Recognition of a UBP-type domain by an antibody Fv

The starting design is an antibody Fv that sits across a largely loop-built face of its target, a UBP-type domain-containing protein from Percomorphaceae. The heavy chain covers a hydrophobic patch, while the light chain lies against a more polar, acidic stretch. The structures described here are predictions, and every verdict on binding is computed from them rather than measured.

Target sequence: LVDPLSWCPHLDAVKPVPPSGIDVFLPCQDCGSDAENWICLTCYQVFCGRYVNEHMVTHGAVSEHPLVLSFSDLSVWCYLNLLPLSILQVL

Starting design: VH: EVQLVQSGAEVKKPGESLKISCKGSGYTFTTRFLGWVRQMPGKGLEWMGIILPLSSSIRYSPSFQGQVTISADKSISTAYLQWSSLKASDTAMYYCARVNGRPSSFDFWGQGTLVTVSS VL: DIVMTQSPDSLAVSLGERATINCKSSQSILSYEYNEDLLAWYQQKPGQPPKLLIYWASTRASGVPDRFSGSGSGTDFTLTISSLQAEDVAVYYCQQGRVKRYTFGQGTKVEIK

Structure prediction before any mutation:
Amino acid sequence: LVDPLSWCPHLDAVKPVPPSGIDVFLPCQDCGSDAENWICLTCYQVFCGRYVNEHMVTHGAVSEHPLVLSFSDLSVWCYLNLLPLSILQVL
Amino acid sequence: EVQLVQSGAEVKKPGESLKISCKGSGYTFTTRFLGWVRQMPGKGLEWMGIILPLSSSIRYSPSFQGQVTISADKSISTAYLQWSSLKASDTAMYYCARVNGRPSSFDFWGQGTLVTVSS
Amino acid sequence: DIVMTQSPDSLAVSLGERATINCKSSQSILSYEYNEDLLAWYQQKPGQPPKLLIYWASTRASGVPDRFSGSGSGTDFTLTISSLQAEDVAVYYCQQGRVKRYTFGQGTKVEIK
């Protein structure tokens, strides 16, 4: 595994986890796929990855929300830096 | 070193409840998925479900949905498997195992808990 | 569910000879994200928990001897023990883990002939 960074200039965009928590088994809300999904750490919407139907990439482009968490391996990625962060440091 | 230590063997009667445990050490317990696997006497391996302790997200195998409850207590790095009402057909060895997320495989296993349910 | 079918159910092999176990999935188990088949092999000796041998179809887990190798892609996979040793007597299982839904093959018992 890649060692995660301890800091990203876009951490301001991370919002508190909703009271309902995060269900890492949720499907993509646009296409219903349960393969290779991500959750946005700003709005907590769930979308599939670039190798499925690219709905999270599309969401990132439209919303400009920079940080996402993978349900596959729990890595956190910043779209603007393209680098992983630790889930424990973000959440 | 990574260890998963399970609670001891159980002898129970039909209709009784049971909660068995799996304590993880040597790794960050909360950020790794942990699964439960049943092995009936003389039979193969059956996946029952997995949990992510950090978020308490749980997925059950369709065969076990509604039959058992999986849970975890993050404060003591322990996962649980429980039955509200045991059946004789629940007699089996039960393993907990850590999931390695990228390969989606079980890389470390507990020693097993033998559950015997008989009149 | 993805069904995993192993063949043969049992296998008797002379010491030092090759043992070959096949595993077939009912559908693709490829991870698009990692471009790897999510296929694992386990060894279970009598009275012991299973032990991971191979993941991603062909990658040996840490500490697993070189005589164990995995191959295959798509839906057809093979575990090979190139020179069977006495300690390799066990039941071997394949397992798929696509989308974190797991199924195991029925197992293959390997014995000394």

Binder residues carry H: for the heavy chain or L: for the light chain, and target residues have no prefix. Numbering is sequential along each chain and follows no antibody scheme.

H:F33 in CDR-H1 and H:I50, H:L52 and H:R59 in CDR-H2 gather around V24, F25 and L74, while H:T31 and H:L54 reach the helix at I87 and L88. H:S55 and H:S57 hydrogen-bond to the target backbone. From CDR-H3, H:R102 forms a salt bridge with D73. CDR-L1 meets E36, S72 and D73, and CDR-L3 meets F25, D34, A35 and S72. Each design below is compared with the parent sequence, meaning the best one up to that point.

The first design carries H:F33I, and predicted binding is greatly reduced. The phenylalanine rests against V24, F25 and L74. With isoleucine, the complex cannot be placed reliably, so the new contacts are unknown. A shorter, branched side chain probably cannot replace the broad face of the ring. The parent sequence is retained.

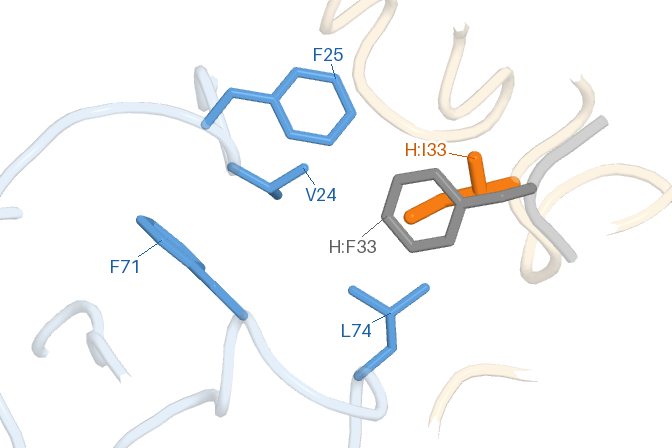
H:F33I beside V24, F25, F71 and L74, with the old side chain gray, the new one orange and target residues blue. In every panel, a dashed line is a polar contact in that particular model; a bond that most other predictions lack is treated as absent in the text.

With H:S55F/H:F106M/L:Y32P, the modelled interface improves. H:S55 offered a hydrogen bond to the backbone of I22, whereas phenylalanine lies among I22, V24, L69, I87 and L91. H:106 in CDR-H3 makes no lasting contact in either form. The proline in CDR-L1 gives up a backbone hydrogen bond to E36 and only grazes E36 and Y51. Burying the new ring is the likeliest source of the gain, though the edits are not tested separately. All three enter the parent sequence.

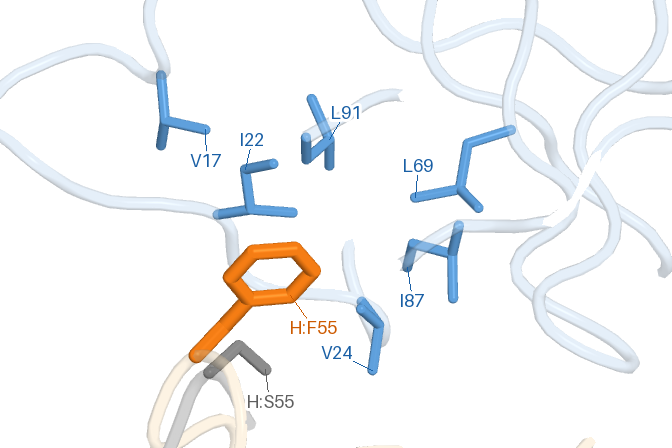
H:S55F among V17, I22, V24, L69, I87 and L91.

L:P32H leaves predicted binding essentially unchanged. Histidine has the backbone NH that proline lacks, and a backbone hydrogen bond to E36 returns. That bond appears to add little at this position, and proline stays.

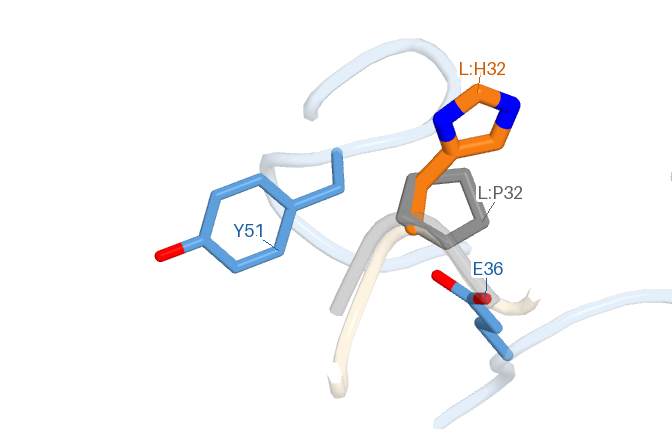
L:P32H near E36 and Y51.

Predicted affinity is lower with H:L52N. Leucine touches both V24 and L74, but asparagine keeps only V24. H:F55 also loses I87, and CDR-L1 loses contacts with S72. A polar amide is probably a poor partner for these aliphatic side chains, and the edit is dropped.

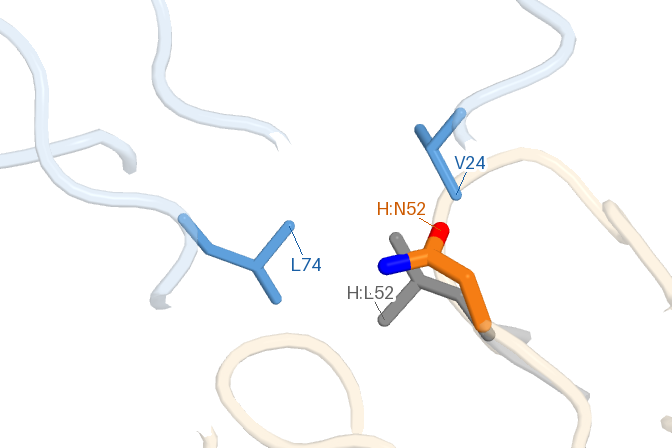
H:L52N beside V24 and L74.

The design with H:F33Y/H:R59I is less likely to bind, by the model. Tyrosine keeps V24 and F25 and hydrogen-bonds to the backbone of F71, but lets go of L74. Isoleucine still touches F25, yet cannot reproduce the arginine's hydrogen bond to the F25 backbone or its salt bridge with D34. Either edit could be responsible, and neither is kept.

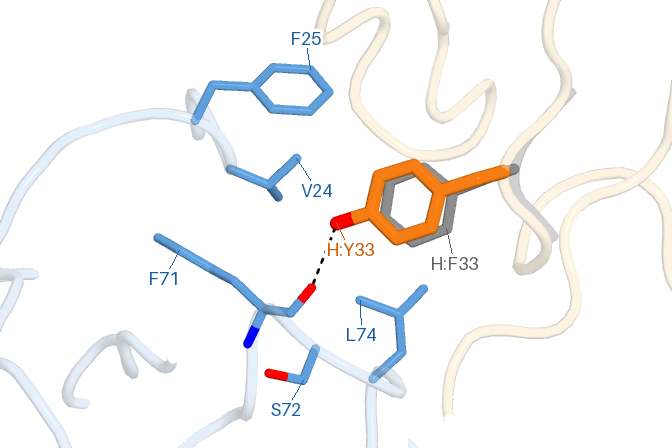
H:F33Y with V24, F25, F71, S72 and L74.

For H:N100D/L:V99A, predicted binding is improved. H:100 in CDR-H3 has no persistent contact as either residue, and alanine in CDR-L3 touches D34 and A35 just as valine did. L:Y34 even loses its contact with S72 and its hydrogen bond to D73. The contacts do not explain the gain. Both edits join the parent sequence.

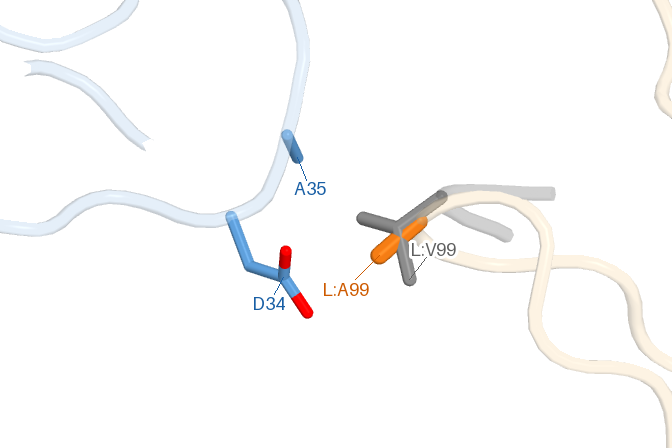
L:V99A against D34 and A35.

L:S31R is predicted to be harmful. The serine in CDR-L1 hydrogen-bonds to E36, while arginine only brushes E36 and S72, and H:R102 fits less closely against D73. Despite the complementary charge, the long side chain seems less suited to this spot than a short hydroxyl. Serine remains.

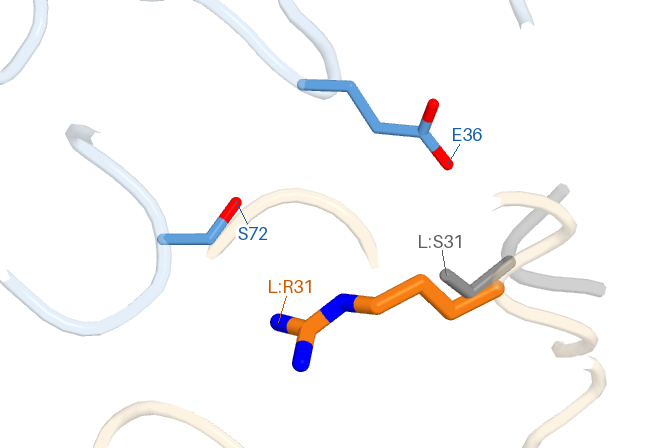
L:S31R near E36 and S72.

With H:S57W, the modelled interface deteriorates sharply. Serine lies against D23, V24 and F25 and hydrogen-bonds to the backbone of I22 and V24. Tryptophan loses those bonds and instead touches V24, I39, L69 and F71. Although some contacts appear elsewhere, H:F33 and H:L52 lose V24, and H:F55 loses I22. The bulky ring apparently pushes its neighbours off the target loop, and it is not carried forward.

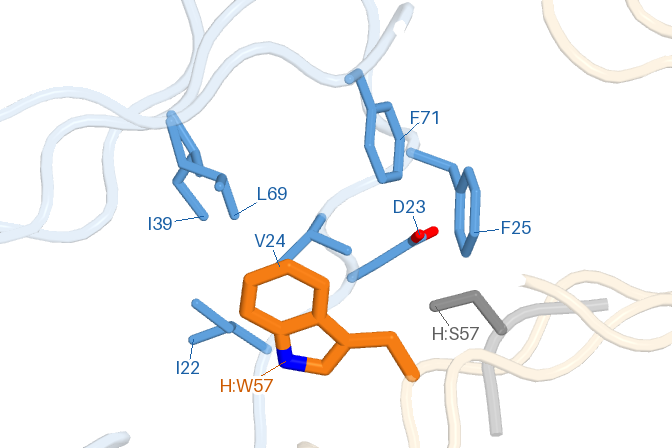
H:S57W with the I22 to F25 loop, I39, L69 and F71.

L:P32Y restores the starting residue and is predicted to be harmless, though no help. Tyrosine touches Y51, as proline now does, and regains the backbone hydrogen bond to E36. Together with the histidine result, this suggests a tolerant position and argues against proline as the source of the earlier gain. The parent sequence keeps proline.

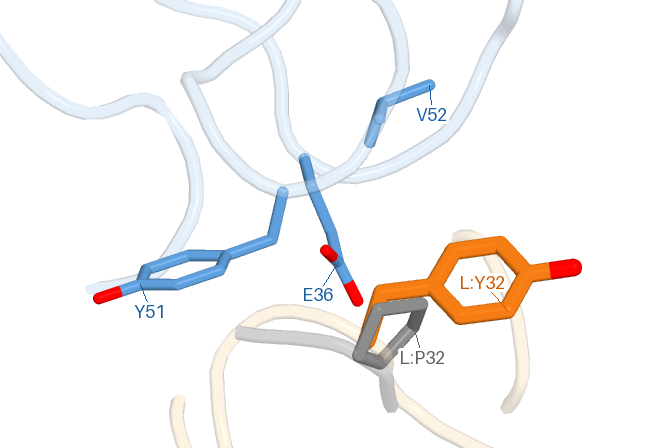
L:P32Y beside E36, Y51 and V52.

Predicted affinity is higher with L:L38H. The leucine, in CDR-L1, has no regular contact with the target, and histidine only skims E36. Elsewhere, L:R98 gains a salt bridge with D34 as H:R59 loses one, and L:E33 eases away from the like-charged E36. The benefit may come indirectly from this rearrangement, but the contacts leave the cause uncertain. The edit becomes part of the parent sequence.

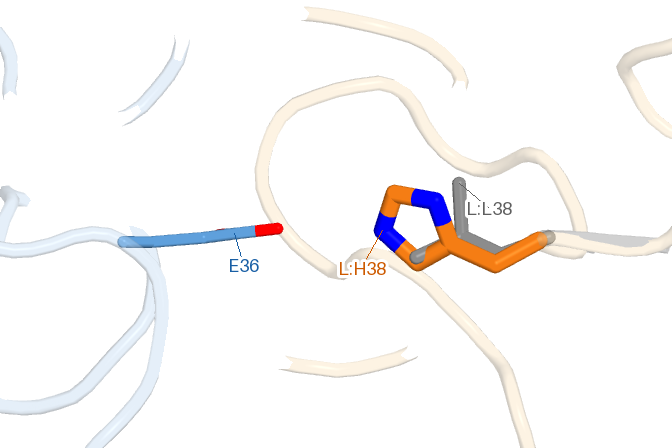
L:L38H near E36.

H:F33Q/H:F55S/L:Y34V gives a design that is far less likely to bind, by the model. No dependable arrangement of the complex emerges. The edits remove the ring against V24 and F25, the ring among I22, V24, L69, I87 and L91, and a tyrosine that only grazes D73. Losing both phenylalanines is a plausible cause, although the shares cannot be separated. All three edits are discarded.

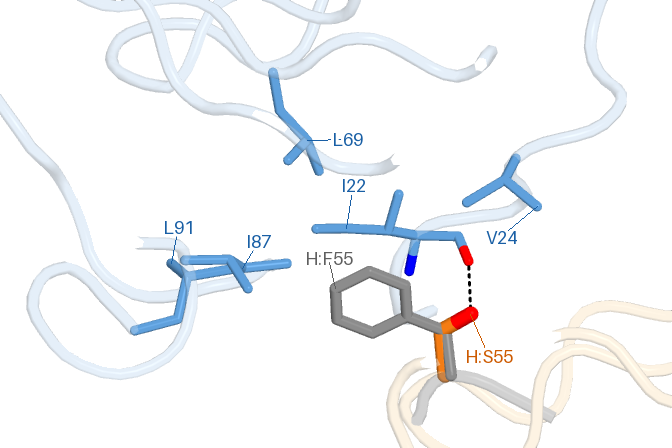
H:F55S with I22, V24, L69, I87 and L91.

With L:Y34R, predicted binding is reduced. Arginine trades the tyrosine's faint contact with D73 for close contact and a salt bridge with E36. However, L:P32 leaves Y51, L:E33 loses its backbone hydrogen bond to E36, and L:R98 loses its bridge to D34. The new ion pair seems to cost more than it supplies, so tyrosine stays.

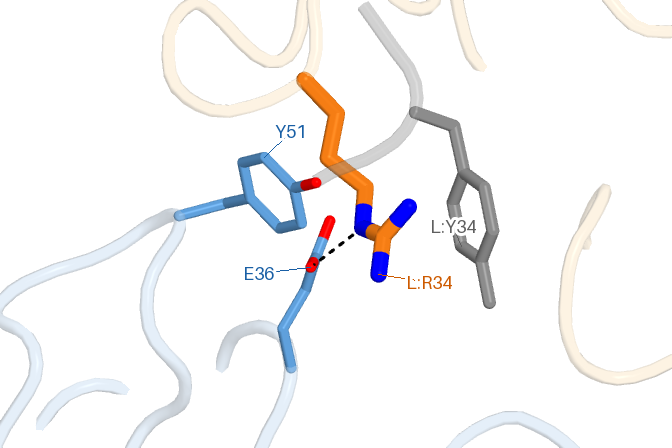
L:Y34R near E36 and Y51, with the old binder laid onto the new pose.

The modelled interface deteriorates with H:T31D/H:G101N/L:Y34R. Threonine rests against L88, but aspartate makes only glancing contact with L74 and L88. Asparagine in CDR-H3 reaches D73, where glycine only grazed S72. This time L:R34 pairs with D73, while H:R102 loses its own bridge to that residue. Competition between the arginines and a charge beside leucines may both contribute. None of the edits is retained.

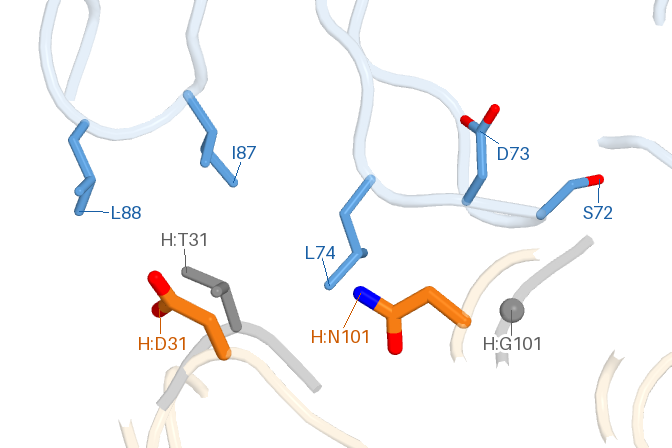
H:T31D and H:G101N with S72, D73, L74, I87 and L88.

Predicted affinity is much lower for H:R102L/L:A99R. Leucine still touches D73 but cannot form a salt bridge. The new arginine keeps D34 and A35 and bridges to D34, while L:R98 loses that pairing and L:K100 shifts from S72 to the backbone of F71. The design appears to surrender the D73 bridge while merely exchanging partners at D34. The parent sequence stands.

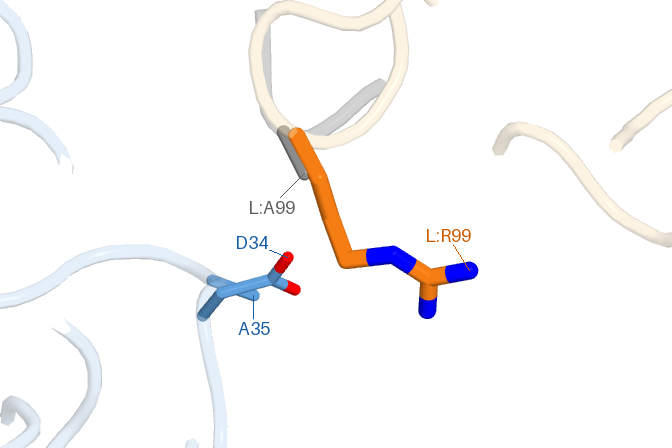
L:A99R against D34 and A35.

L:Y34K makes the design less likely to bind, by the model. Lysine finds no lasting partner in place of the tyrosine's light touch on D73. As with L:Y34R alone, the L:E33 backbone bond to E36 and the L:R98 bridge to D34 disappear. A positive side chain here may unsettle neighbouring contacts, and the edit is set aside.

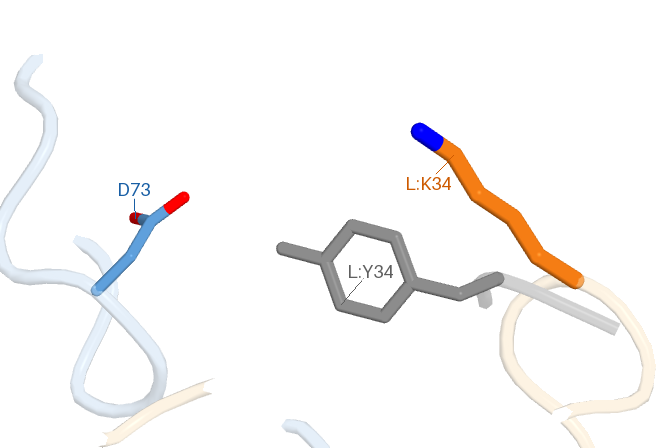
L:Y34K near D73.

H:F55V/L:S31R/L:A99W is predicted to be very harmful. Valine retains only I22 from the cluster that phenylalanine filled. Arginine replaces the serine's hydrogen bond to E36 with a salt bridge, and tryptophan keeps A35 but loses D34. H:R102 also parts from D73. The emptied hydrophobic site is a likely contributor, but L:S31R was already unfavorable alone, so blame cannot rest on one edit. None is kept.

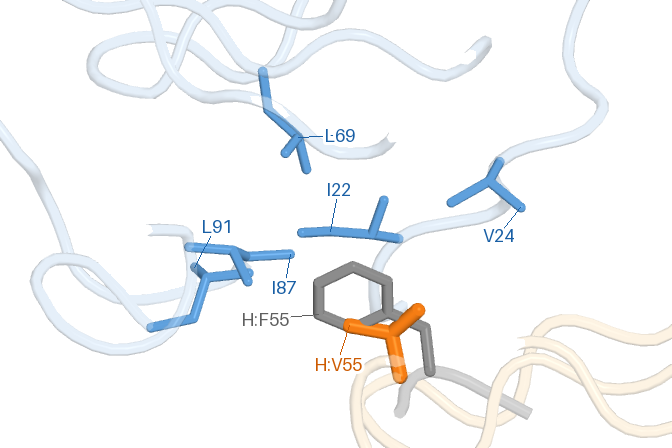
H:F55V with I22, V24, L69, I87 and L91.

Predicted binding is reduced by H:R102Y. The arginine lies against D73 and pairs with its charge, whereas tyrosine makes only marginal contact with S72 and D73. L:R98 also loses its bridge to D34. This single edit supports the inference that D73 is best met by a positive charge from this position, and arginine is retained.

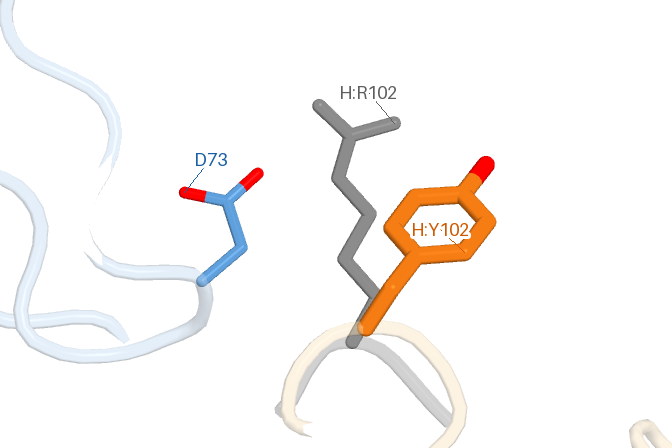
H:R102Y beside D73.

With H:G101Y/L:Y34R, the modelled interface deteriorates greatly. In place of glycine's slight contact with S72, tyrosine covers S72, D73 and L74. L:R34 turns from the old tyrosine's position near D73 to touch Y51 and pair with E36. Meanwhile H:R102 loses D73, and H:R59 loses its hydrogen bond to the F25 backbone. The drop exceeds that for L:Y34R alone, suggesting that the added ring crowds out H:R102. Neither edit is adopted.

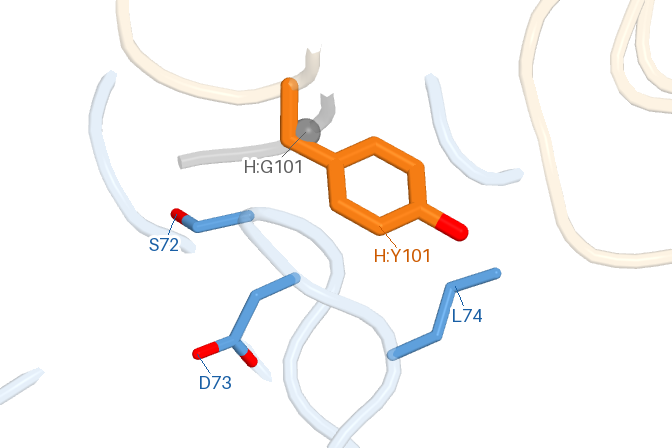
H:G101Y with S72, D73 and L74.

The best design overall is therefore the parent sequence carrying H:S55F/H:N100D/H:F106M/L:Y32P/L:L38H/L:V99A. Its predicted binding is greatly improved over the start, and its interface is modelled with confidence.

Final design: VH: EVQLVQSGAEVKKPGESLKISCKGSGYTFTTRFLGWVRQMPGKGLEWMGIILPLFSSIRYSPSFQGQVTISADKSISTAYLQWSSLKASDTAMYYCARVDGRPSSMDFWGQGTLVTVSS VL: DIVMTQSPDSLAVSLGERATINCKSSQSILSPEYNEDHLAWYQQKPGQPPKLLIYWASTRASGVPDRFSGSGSGTDFTLTISSLQAEDVAVYYCQQGRAKRYTFGQGTKVEIK

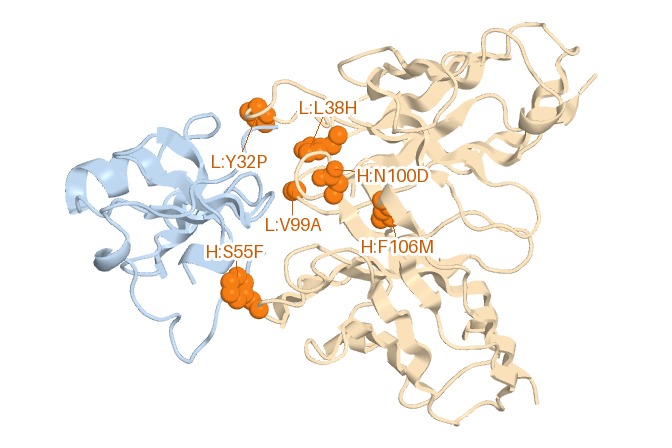
The whole final complex, with the target pale blue, the binder pale orange and side chains that differ from the start as orange spheres.

Against this target, the predictions favor hydrophobic coverage by the heavy chain: phenylalanine at H:33 against V24 and F25, leucine at H:52 between V24 and L74, and phenylalanine at H:55 among I22, V24, L69, I87 and L91, although that last position was only changed alongside others. Beside them, they favor a small hydrogen-bonding serine at H:57 for the backbone of I22 and V24.

On the acidic side, the predictions favor arginine at H:102 for D73 and serine at L:31 for E36, with L:R98 and L:R101 meeting D34. Histidine is preferred to leucine at L:38. The best design also keeps small residues at H:101 and L:99, on less direct evidence, while L:32 accepts proline, histidine or tyrosine. The changes to avoid are smaller or polar side chains on the hydrophobic patch, bulk at H:57 and probably H:101, and added positive charge at L:31 or L:34, where even a new salt bridge comes with the loss of established contacts.